Redesigning a nanobody against ClpS

The target is the ATP-dependent Clp protease adapter protein ClpS, from Bacteroidales: MPTPKTKGGSALKEVIRISLDEPKMFHVILHNDDVTTMEFVVHLLTTVFRKSQPAAQEIMLTVHRKGCATVGTYTYDVAYTRKSKALNMAKNAGYPLKITMEEAN

The starting nanobody, numbered sequentially along its chain, is: EVQLQESGGGLVQAGGSLRLSCAASGRINSSFAIGWFRQAPGKEREFVAEIFVRWDLTYYADSVKGRFTISRDNAKNTVYLQMNSLKPEDTAVYYCAANEGIGPRPAYWGQGTQVTVSS

Predicted structure:
């Protein structure tokens, strides 16, 4: 644990260095299809994405009527892990569910 | 195998009200959304309203929001569309439709019932 203090200019260097570690966030987006059921989607949202029933229903409705919906916004590792788990769950149930990630602005 | 039968269509004056019914039978259960589409002469069939049976969740097209109410009889597999403040633009054949899939295209359709709104 080197301290950033050195005599003279080290306080200015510390300020510059601490600005660089903000994590990027990612939207996880669920898309509709002609096979996956509405009940499966609500179940997936409540289990994998830990949504409440009302929130899962609202997201499902948006996917159904608008074609896609953001499920949530997470750090990369969380978004990727939850997306991967959801895709595996859909595959095991025989559904062609599409889930994508995109960097949040 | 789901069968849908509409009833309640007819002629009504602008500003009036009409109630459509859709009787559903066959292999229908709480996993379905049941709703209404309409088709005016020379136009494509358009979504009107639907109810998700398991959650009693409703959704409406913007053009009918506030004027139409979709509801369900808990004792029967029957869905109603209460249409108030009717306009000549609401003139169409109204179709009951049912779906389980997350996509917006219904799997099952009724035969349709004519609604005519006179000015």
């Amino acid at each position: 644990m080197p301290t950033p203090k050195t005599k003279g200019g080290s306080a200015l260097k510390e300020v510059i260095r601490i600005s660089l570690d903000e994590p990027k966030m990612f939207h996880v987006i669920l898309h509709n299809d002609d096979v996956t059921t509405m009940e499966f989607v609500v179940h997936l949202l409540t289990t994998v994405f830990r949504k409440s029933q009302p929130a899962a229903q609202e997201i499902m409705l948006t996917v159904h009527r608008k074609g896609c919906a953001t499920v949530g916004t997470y750090t990369y590792d969380v978004a990727y892990t939850r997306k991967s788990k959801a895709l595996n769950m859909a595959k095991n149930a025989g559904y062609p569910l599409k889930i994508t990630m995109e960097e949040a602005n | 195998e789901v069968q849908l039968q509409e009833s309640g269509g007819g002629l009504v004056q602008a500003g009036g009200s009409l109630r459509l019914s859709c009787a559903a039978s066959g292999r229908i259960n709480s996993s379905f959304a049941i709703g209404w589409f309409r088709q005016a002469p020379g136009k494509e069939r358009e979504f009107v309203a639907e109810i998700f049976v398991r959650w009693d969740l409703t959704y409406y097209a913007d053009s009918v929001k506030g004027r139409f109410t979709i509801s369900r009889d808990n004792a029967k597999n029957t869905v109603y569309l209460q249409m108030n403040s009717l306009k000549p633009e609401d003139t169409a054949v109204y179709y009951c439709a049912a779906n389980e899939g997350i996509g917006p295209r219904p799997a099952y359709w009724g035969q349709g019932t004519q609604v005519t709104v006179s000015s």

All the structures and binding outcomes here are computed predictions, with no experimental measurements behind them.

What does P104S do to the starting nanobody? P104, in CDR3, makes a backbone hydrogen bond to the target's R65. The mutant is predicted to bind more weakly. The serine only grazes the target's N32, H64 and R65, and that bond is gone, perhaps because proline's rigid ring held the loop in position.

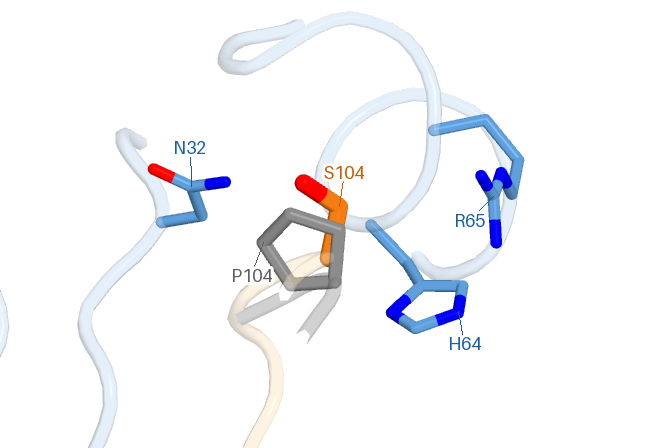
P104S beside the target's N32, H64 and R65, with the old side chain in gray, the new one in orange and target residues in blue. Dashes in these pictures mark polar contacts in a single prediction; the text follows the consensus of the predictions, so the two can differ.

What about E50S, in CDR2? The nanobody's E50 hydrogen-bonds to the target's H64 and forms a salt bridge with R65, both in a helix. Predicted affinity falls sharply. No reliable bound structure emerges, but a short, neutral serine probably cannot stand in for glutamate's reach and charge.

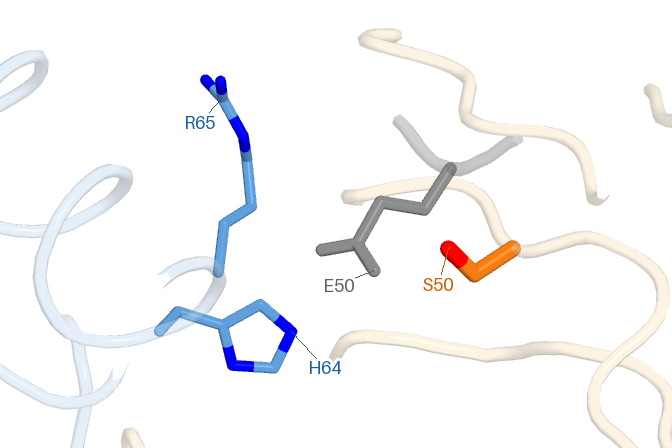
E50S with the target's H64 and R65.

How does A33D+Y59R fare? A33 in CDR1 rests against the target's M38, and Y59 in CDR2 lies on L61 and R65. This mutant ranks far lower. Its D33 still touches M38, but R59 keeps only R65, which loses its salt bridge to the nanobody's E50 and its contact with framework residue F47. An acid beside methionine and one arginine beside another are both plausible liabilities.

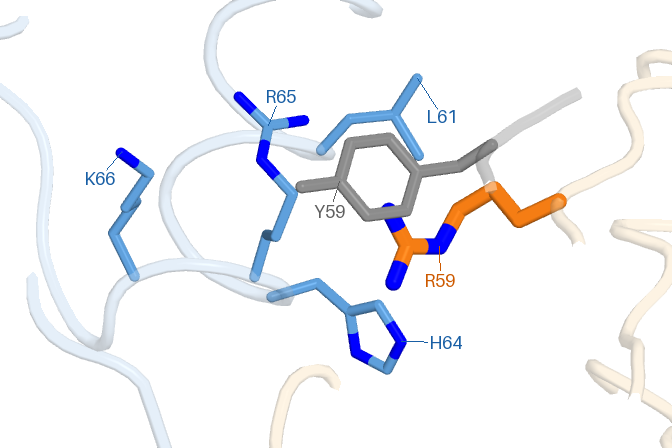
Y59R near the target's L61, H64, R65 and K66.

What happens with F52Y+G101E? F52 in CDR2 nestles among the target's M38, M60, L61 and H64, while G101 in CDR3 brushes T36, T37, M38 and H64. The pair is predicted to weaken binding greatly. The complex cannot be modelled with confidence, so any reason is a guess: the hydroxyl may not suit a greasy patch, or the glutamate may be repelled by the target's nearby acids.

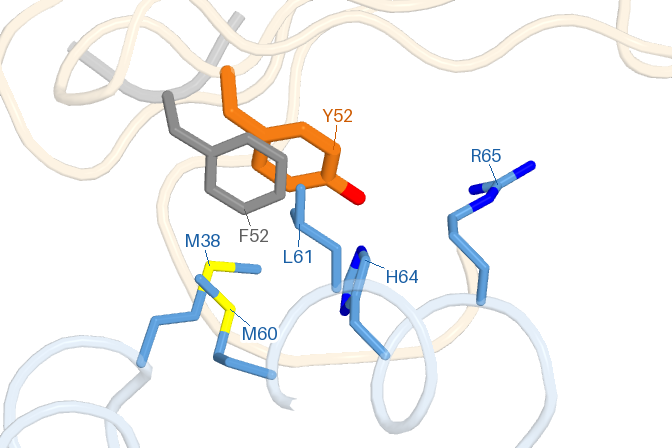
F52Y among the target's M38, M60, L61, H64 and R65.

What comes of I102L+G103R, in CDR3? I102 touches the target's N32, D33, T36, M38, V41, M60, V63 and H64, and its backbone hydrogen-bonds to T36 and H64. G103's backbone bonds to D33 and H64. Predicted affinity is about unchanged, and the starting design remains the running best. The leucine keeps its backbone bonds but packs less widely, while the arginine gains a hydrogen bond to the target's N32 and a salt bridge with D34. Gains and losses may cancel.

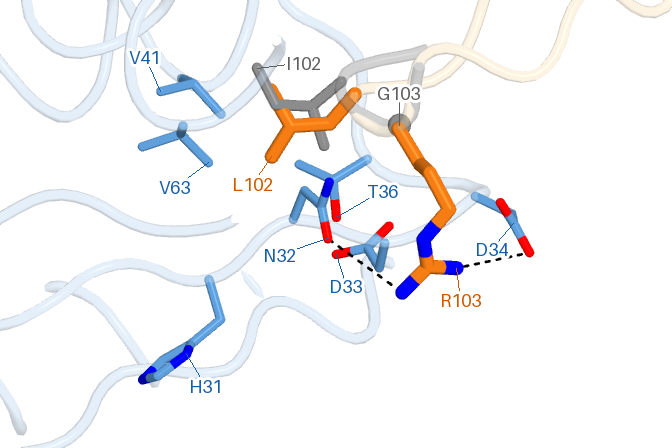
I102L+G103R with target residues including N32, D33, D34, T36, V41 and V63.

How does the charge reversal E50K play out? The original glutamate engages the target's H64 and R65. The mutant ranks worse. Lysine still hydrogen-bonds to H64 but cannot form the salt bridge, and the nanobody's F47 comes away from R65. The retained bond may explain why the drop is smaller than with serine.

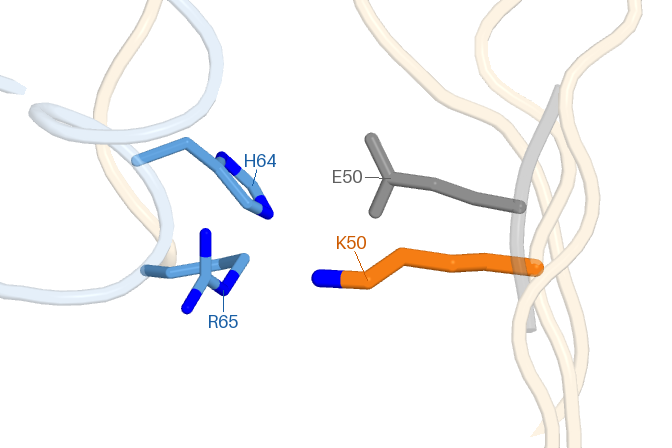
E50K next to the target's H64 and R65.

What is the effect of R54Y+L57F+Y59W+G101P? In CDR2, R54 forms a salt bridge with the target's E39, L57 touches Q57 and L61, and Y59 covers L61 and R65. G101 makes only glancing contacts. Predicted affinity drops steeply. The proline reaches the target's D34 and V35, but Y54 has no lasting contact, F57 keeps only L61 and W59 only R65. The salt bridges to both E39 and R65 disappear, a likely cost that cannot be pinned on one replacement.

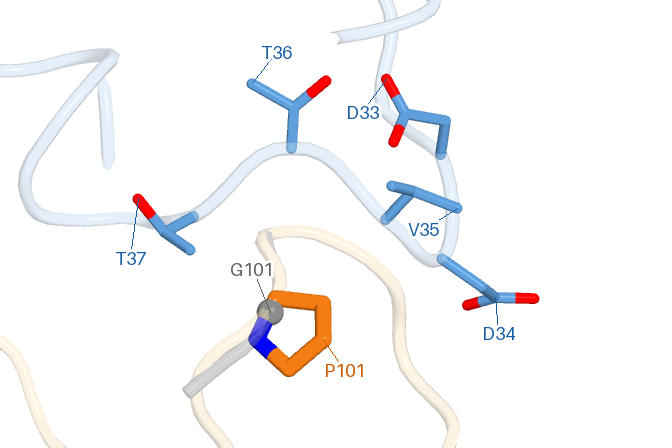
G101P along the target's D33, D34, V35, T36 and T37.

Where does S31R+Y59R land? S31 in CDR1 sits against the target's E39, and Y59 against L61 and R65. The mutant is predicted to bind more weakly. R31 only skims E39 and forms no salt bridge, while R59 hardly reaches H64 and R65. As in the earlier mutant containing Y59R, the nanobody's E50 and F47 lose their hold on R65, which casts suspicion on the shared replacement.

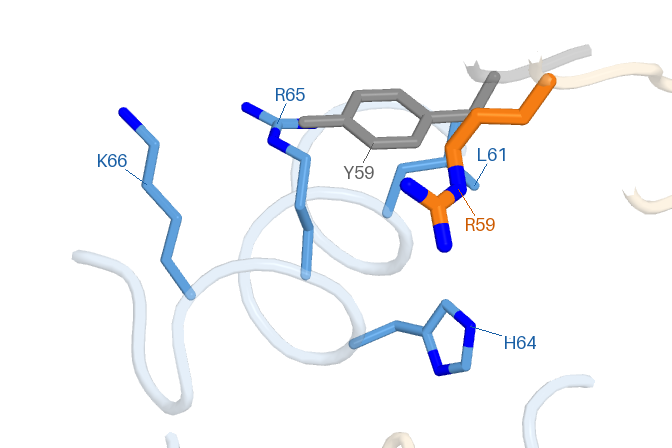
Y59R with the target's L61, H64, R65 and K66.

What does S31G+E100K do? S31 touches the target's E39, and E100 in CDR3 makes a backbone-to-backbone hydrogen bond with M38. Predicted affinity rises, and this becomes the running best. The contacts explain little, since G31 barely meets M38 and E39 and K100 keeps the same backbone bond. Trading an acid for a base near the target's E39 may ease repulsion, though the two replacements are not tested apart.

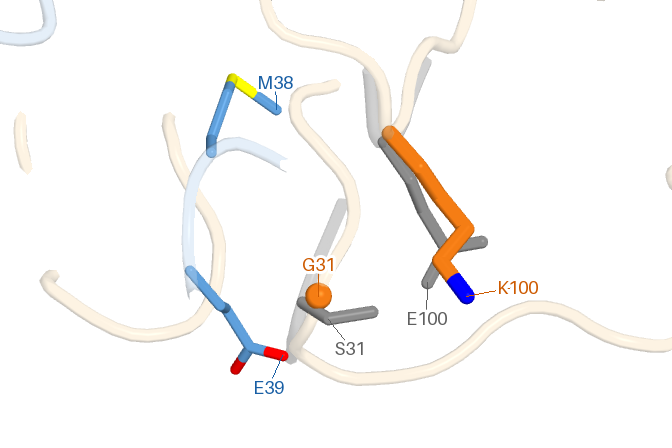
S31G+E100K beside the target's M38 and E39.

With those two carried forward, what about G101N? The glycine only brushes the target's T36, T37, M38 and H64. The mutant is predicted to bind more tightly and takes over as the running best. The asparagine hydrogen-bonds to the backbone of the target's D34 and lies against D34 and V35. This new grip on the loop seems to outweigh the contacts that neighboring I102 loses with the target's M60 and H64.

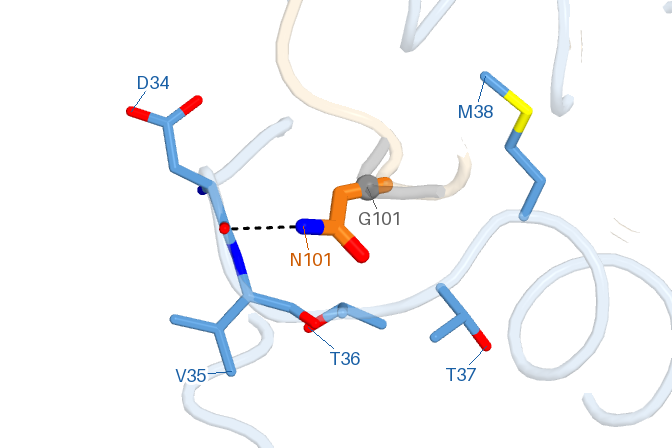
G101N with the target's D34, V35, T36, T37 and M38.

How does K100R+N101G compare? K100 bonds to the target's M38 through the backbone, and N101 holds D34 and V35. The mutant ranks lower. R100 keeps the backbone bond and adds a salt bridge with the target's E39, and I102 regains its lost contacts, but the glycine lets go of D34 and V35. Given the previous result, losing the asparagine is the likelier cause.

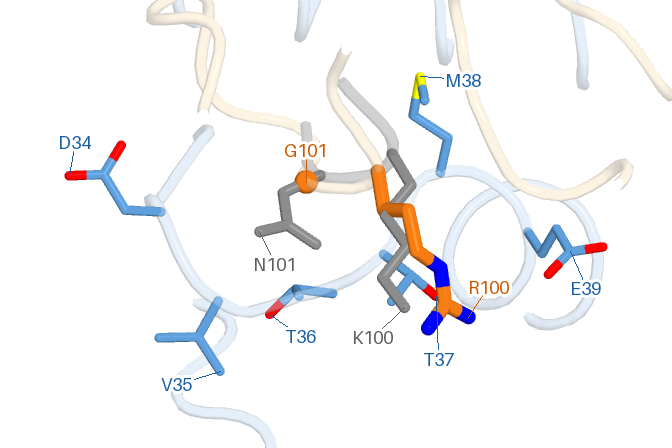
K100R+N101G along the target's D34 to E39.

What follows from S30D+F52N+L57P+I102N? S30 in CDR1 just grazes the target's E39. F52 and L57 cover helical surface around L61, and I102 packs against M38, V41, V63 and the adjoining loop. Predicted binding is far weaker. There is no dependable structure to inspect, but three hydrophobic contacts change at once, two of them to polar asparagine, which probably strips away much of the interface's core.

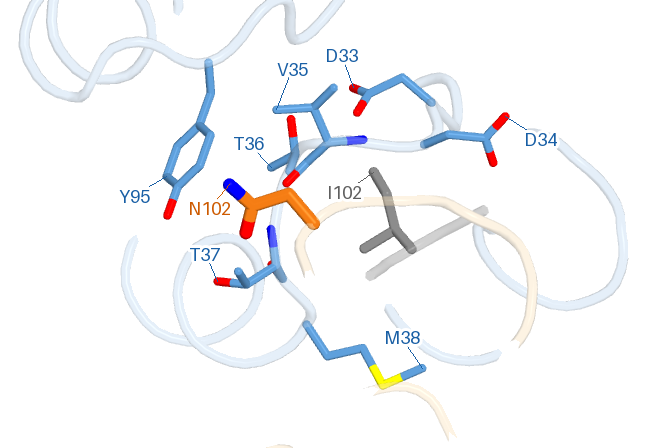
I102N laid onto the earlier design's pose, near the target's D33 to M38 and Y95.

And R54T+Y59I+N101R+G103P? R54 pairs with the target's E39, Y59 lies on L61 and R65, N101 grips D34 and V35, and G103's backbone bonds to D33 and H64. This mutant ranks far worse. Its placement on the target is too uncertain to read contacts from. Threonine cannot make a salt bridge and proline has no backbone NH to donate, so several anchors may fail together.

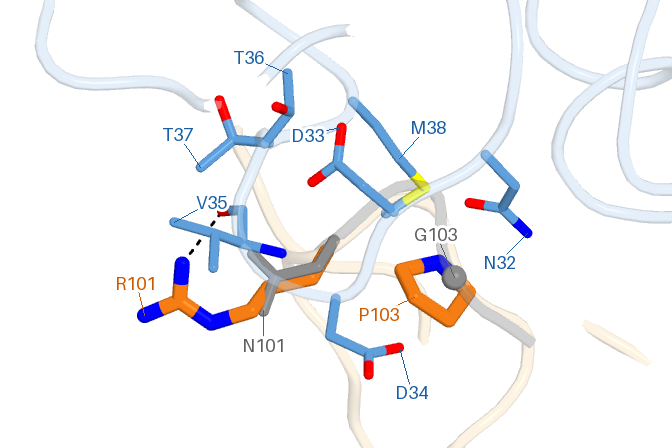
N101R+G103P by the target's N32 to M38.

What does G31K+E50Q+I102L+G103S bring? G31 is barely in contact with the target's E39, E50 holds H64 and R65, and I102 and G103 supply backbone bonds to D33, T36 and H64. Predicted affinity falls a long way. K31 gains a salt bridge with E39, and L102 and S103 preserve the backbone bonds. Q50 still bonds to H64 but has no charge to offer R65. That loss is a reasonable suspect, though the other replacements may contribute.

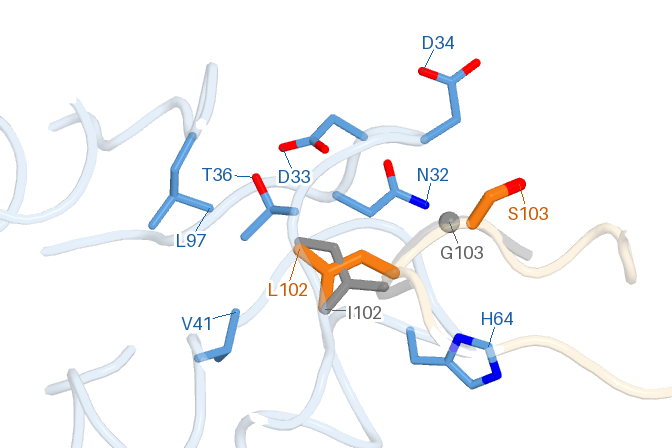
I102L+G103S with target residues including N32, D33, D34, T36, V41 and H64.

What does Y59R do by itself? The tyrosine spans the target's L61 and R65. The replacement is predicted to weaken binding. The arginine still touches R65, placing two positive charges close together, and both the E50 salt bridge and L57's contact with the target's L61 are lost. That bridge breaks in all three mutants with R59, suggesting that an arginine here disturbs its neighbors.

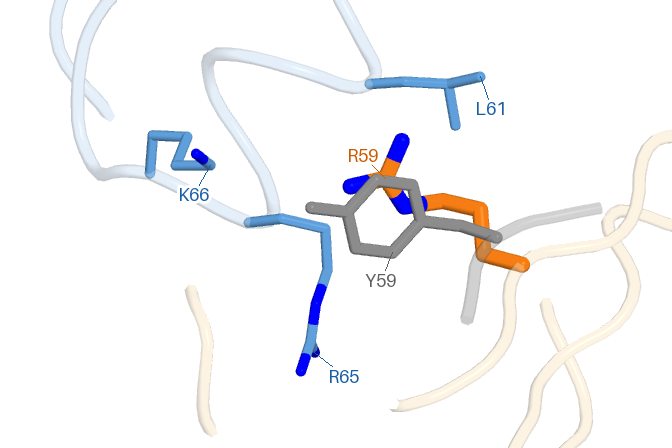
Y59R facing the target's L61, R65 and K66.

How about E50I? The glutamate provides the hydrogen bond to the target's H64 and the salt bridge to R65. The mutant is predicted to bind much more weakly. Isoleucine can make neither interaction and scarcely touches H64, while the nanobody's F47 and L57 lose contact with R65 and L61, respectively. Hydrophobic bulk appears to be no substitute at this polar spot.

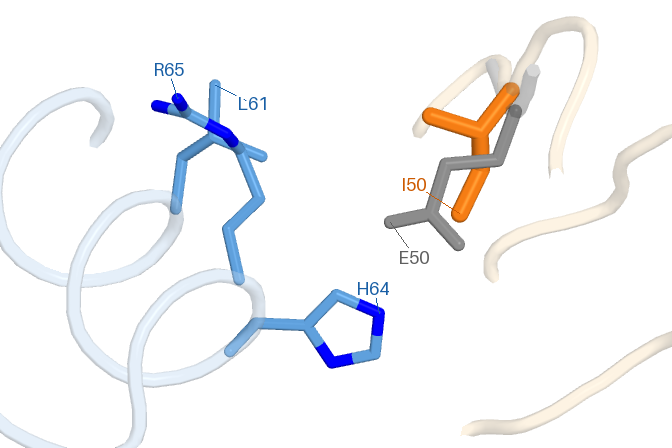
E50I near the target's L61, H64 and R65.

What is the result of F52I+V53L+P104T+A107S? F52 contacts the target's M38, M60, L61 and H64, and P104 by now only skims N32, D34, H64 and R65. V53 in CDR2 and A107 in CDR3 have no consistent target contact. The mutant ranks higher and becomes the running best. I52 keeps just M38 and M60, T104 touches lightly, and L53 and S107 stay off the target. The contacts do not account for the gain, and no single replacement can take the credit.

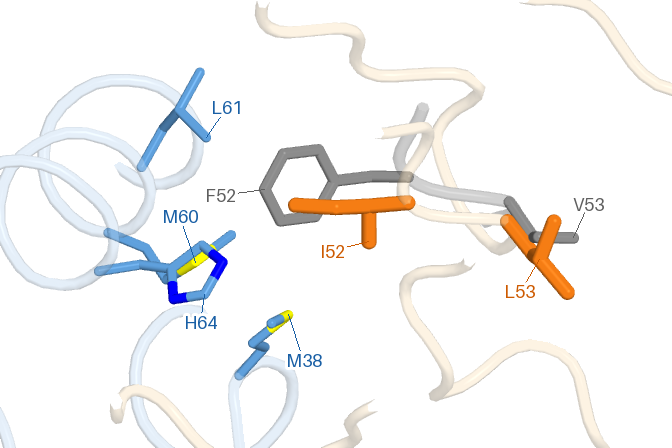
F52I+V53L with the target's M38, M60, L61 and H64.

On that background, what does A33S do? The alanine rests on the target's M38. Predicted affinity holds about steady, so the alanine stays. Serine makes the same contact, probably because it is similar in size.

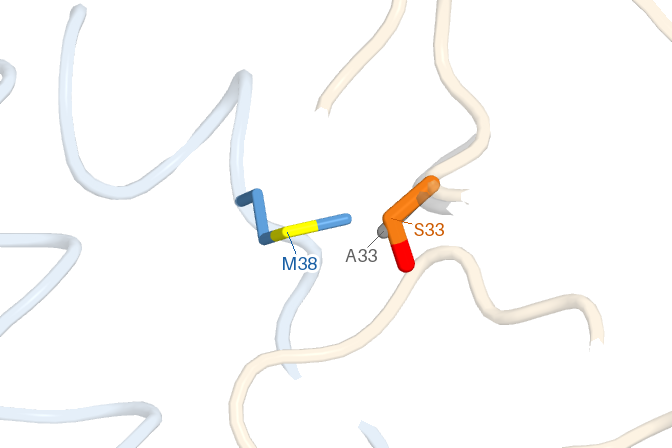
A33S against the target's M38.

What happens with R54I+L57A? R54 forms its salt bridge with the target's E39, and L57 leans on Q57 and L61. The mutant ranks far lower. Neither new side chain keeps steady contact, and the nanobody also loses I52's packing on the target's M60 and a hydrogen bond from Y59 to K66. Removing a charge pair and a hydrophobic contact together likely loosens CDR2 as a whole.

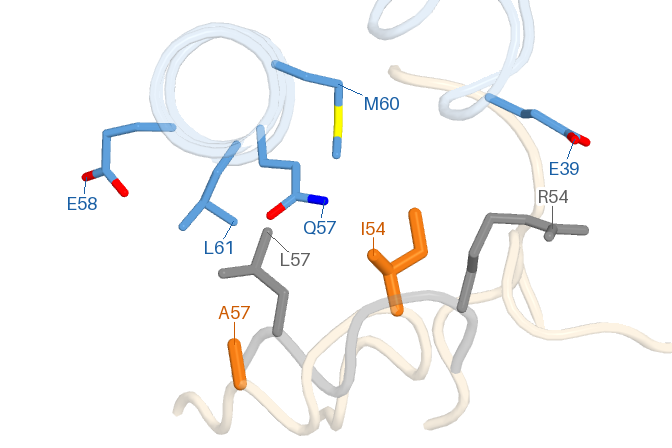
R54I+L57A near the target's E39, Q57, E58, M60 and L61.

The best design overall carries S31G+F52I+V53L+E100K+G101N+P104T+A107S. It is predicted to bind far more tightly than the starting nanobody, and its interface is modelled with confidence.

Its sequence is: EVQLQESGGGLVQAGGSLRLSCAASGRINSGFAIGWFRQAPGKEREFVAEIILRWDLTYYADSVKGRFTISRDNAKNTVYLQMNSLKPEDTAVYYCAANKNIGTRPSYWGQGTQVTVSS

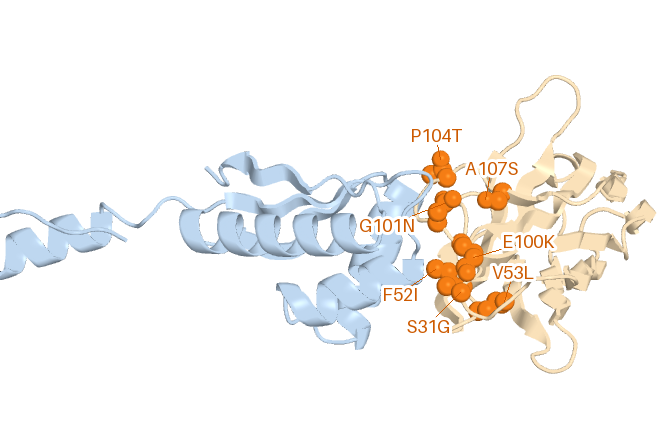
The final complex, with the target in pale blue, the nanobody in pale orange and side chains that differ from the start as orange spheres.

So what does ClpS want from a binder? At the target's H64 and R65, the predictions favor glutamate at nanobody position 50, flanked by F47 and Y59. Every mutant that replaces E50 or Y59 ranks lower, and positive charge at either position is best avoided. Near the target's E39, they favor keeping R54, although it is only ever replaced alongside other residues. Lysine at 100 with glycine at 31 also helps, but mutants with an extra salt bridge to E39 do not come out ahead.

The target's helical surface around M38, V41, V42, M60 and L61 is matched in the models by hydrophobic side chains: isoleucine or phenylalanine at nanobody position 52, the untested W55, L57 and I102, with a small alanine or serine at 33. Mutants that make these positions much more polar, or cut L57 short, rank far worse, though always with other replacements present.

Along the target's loop from N32 to T37, the predictions favor hydrogen bonds to the backbone. Asparagine at nanobody position 101, bonding to D34, is the one replacement shown to raise predicted affinity on its own. Next to it, positions 100, 102 and 103 need to keep their backbone bonds to the target's M38, T36, D33 and H64, which argues against proline at 103.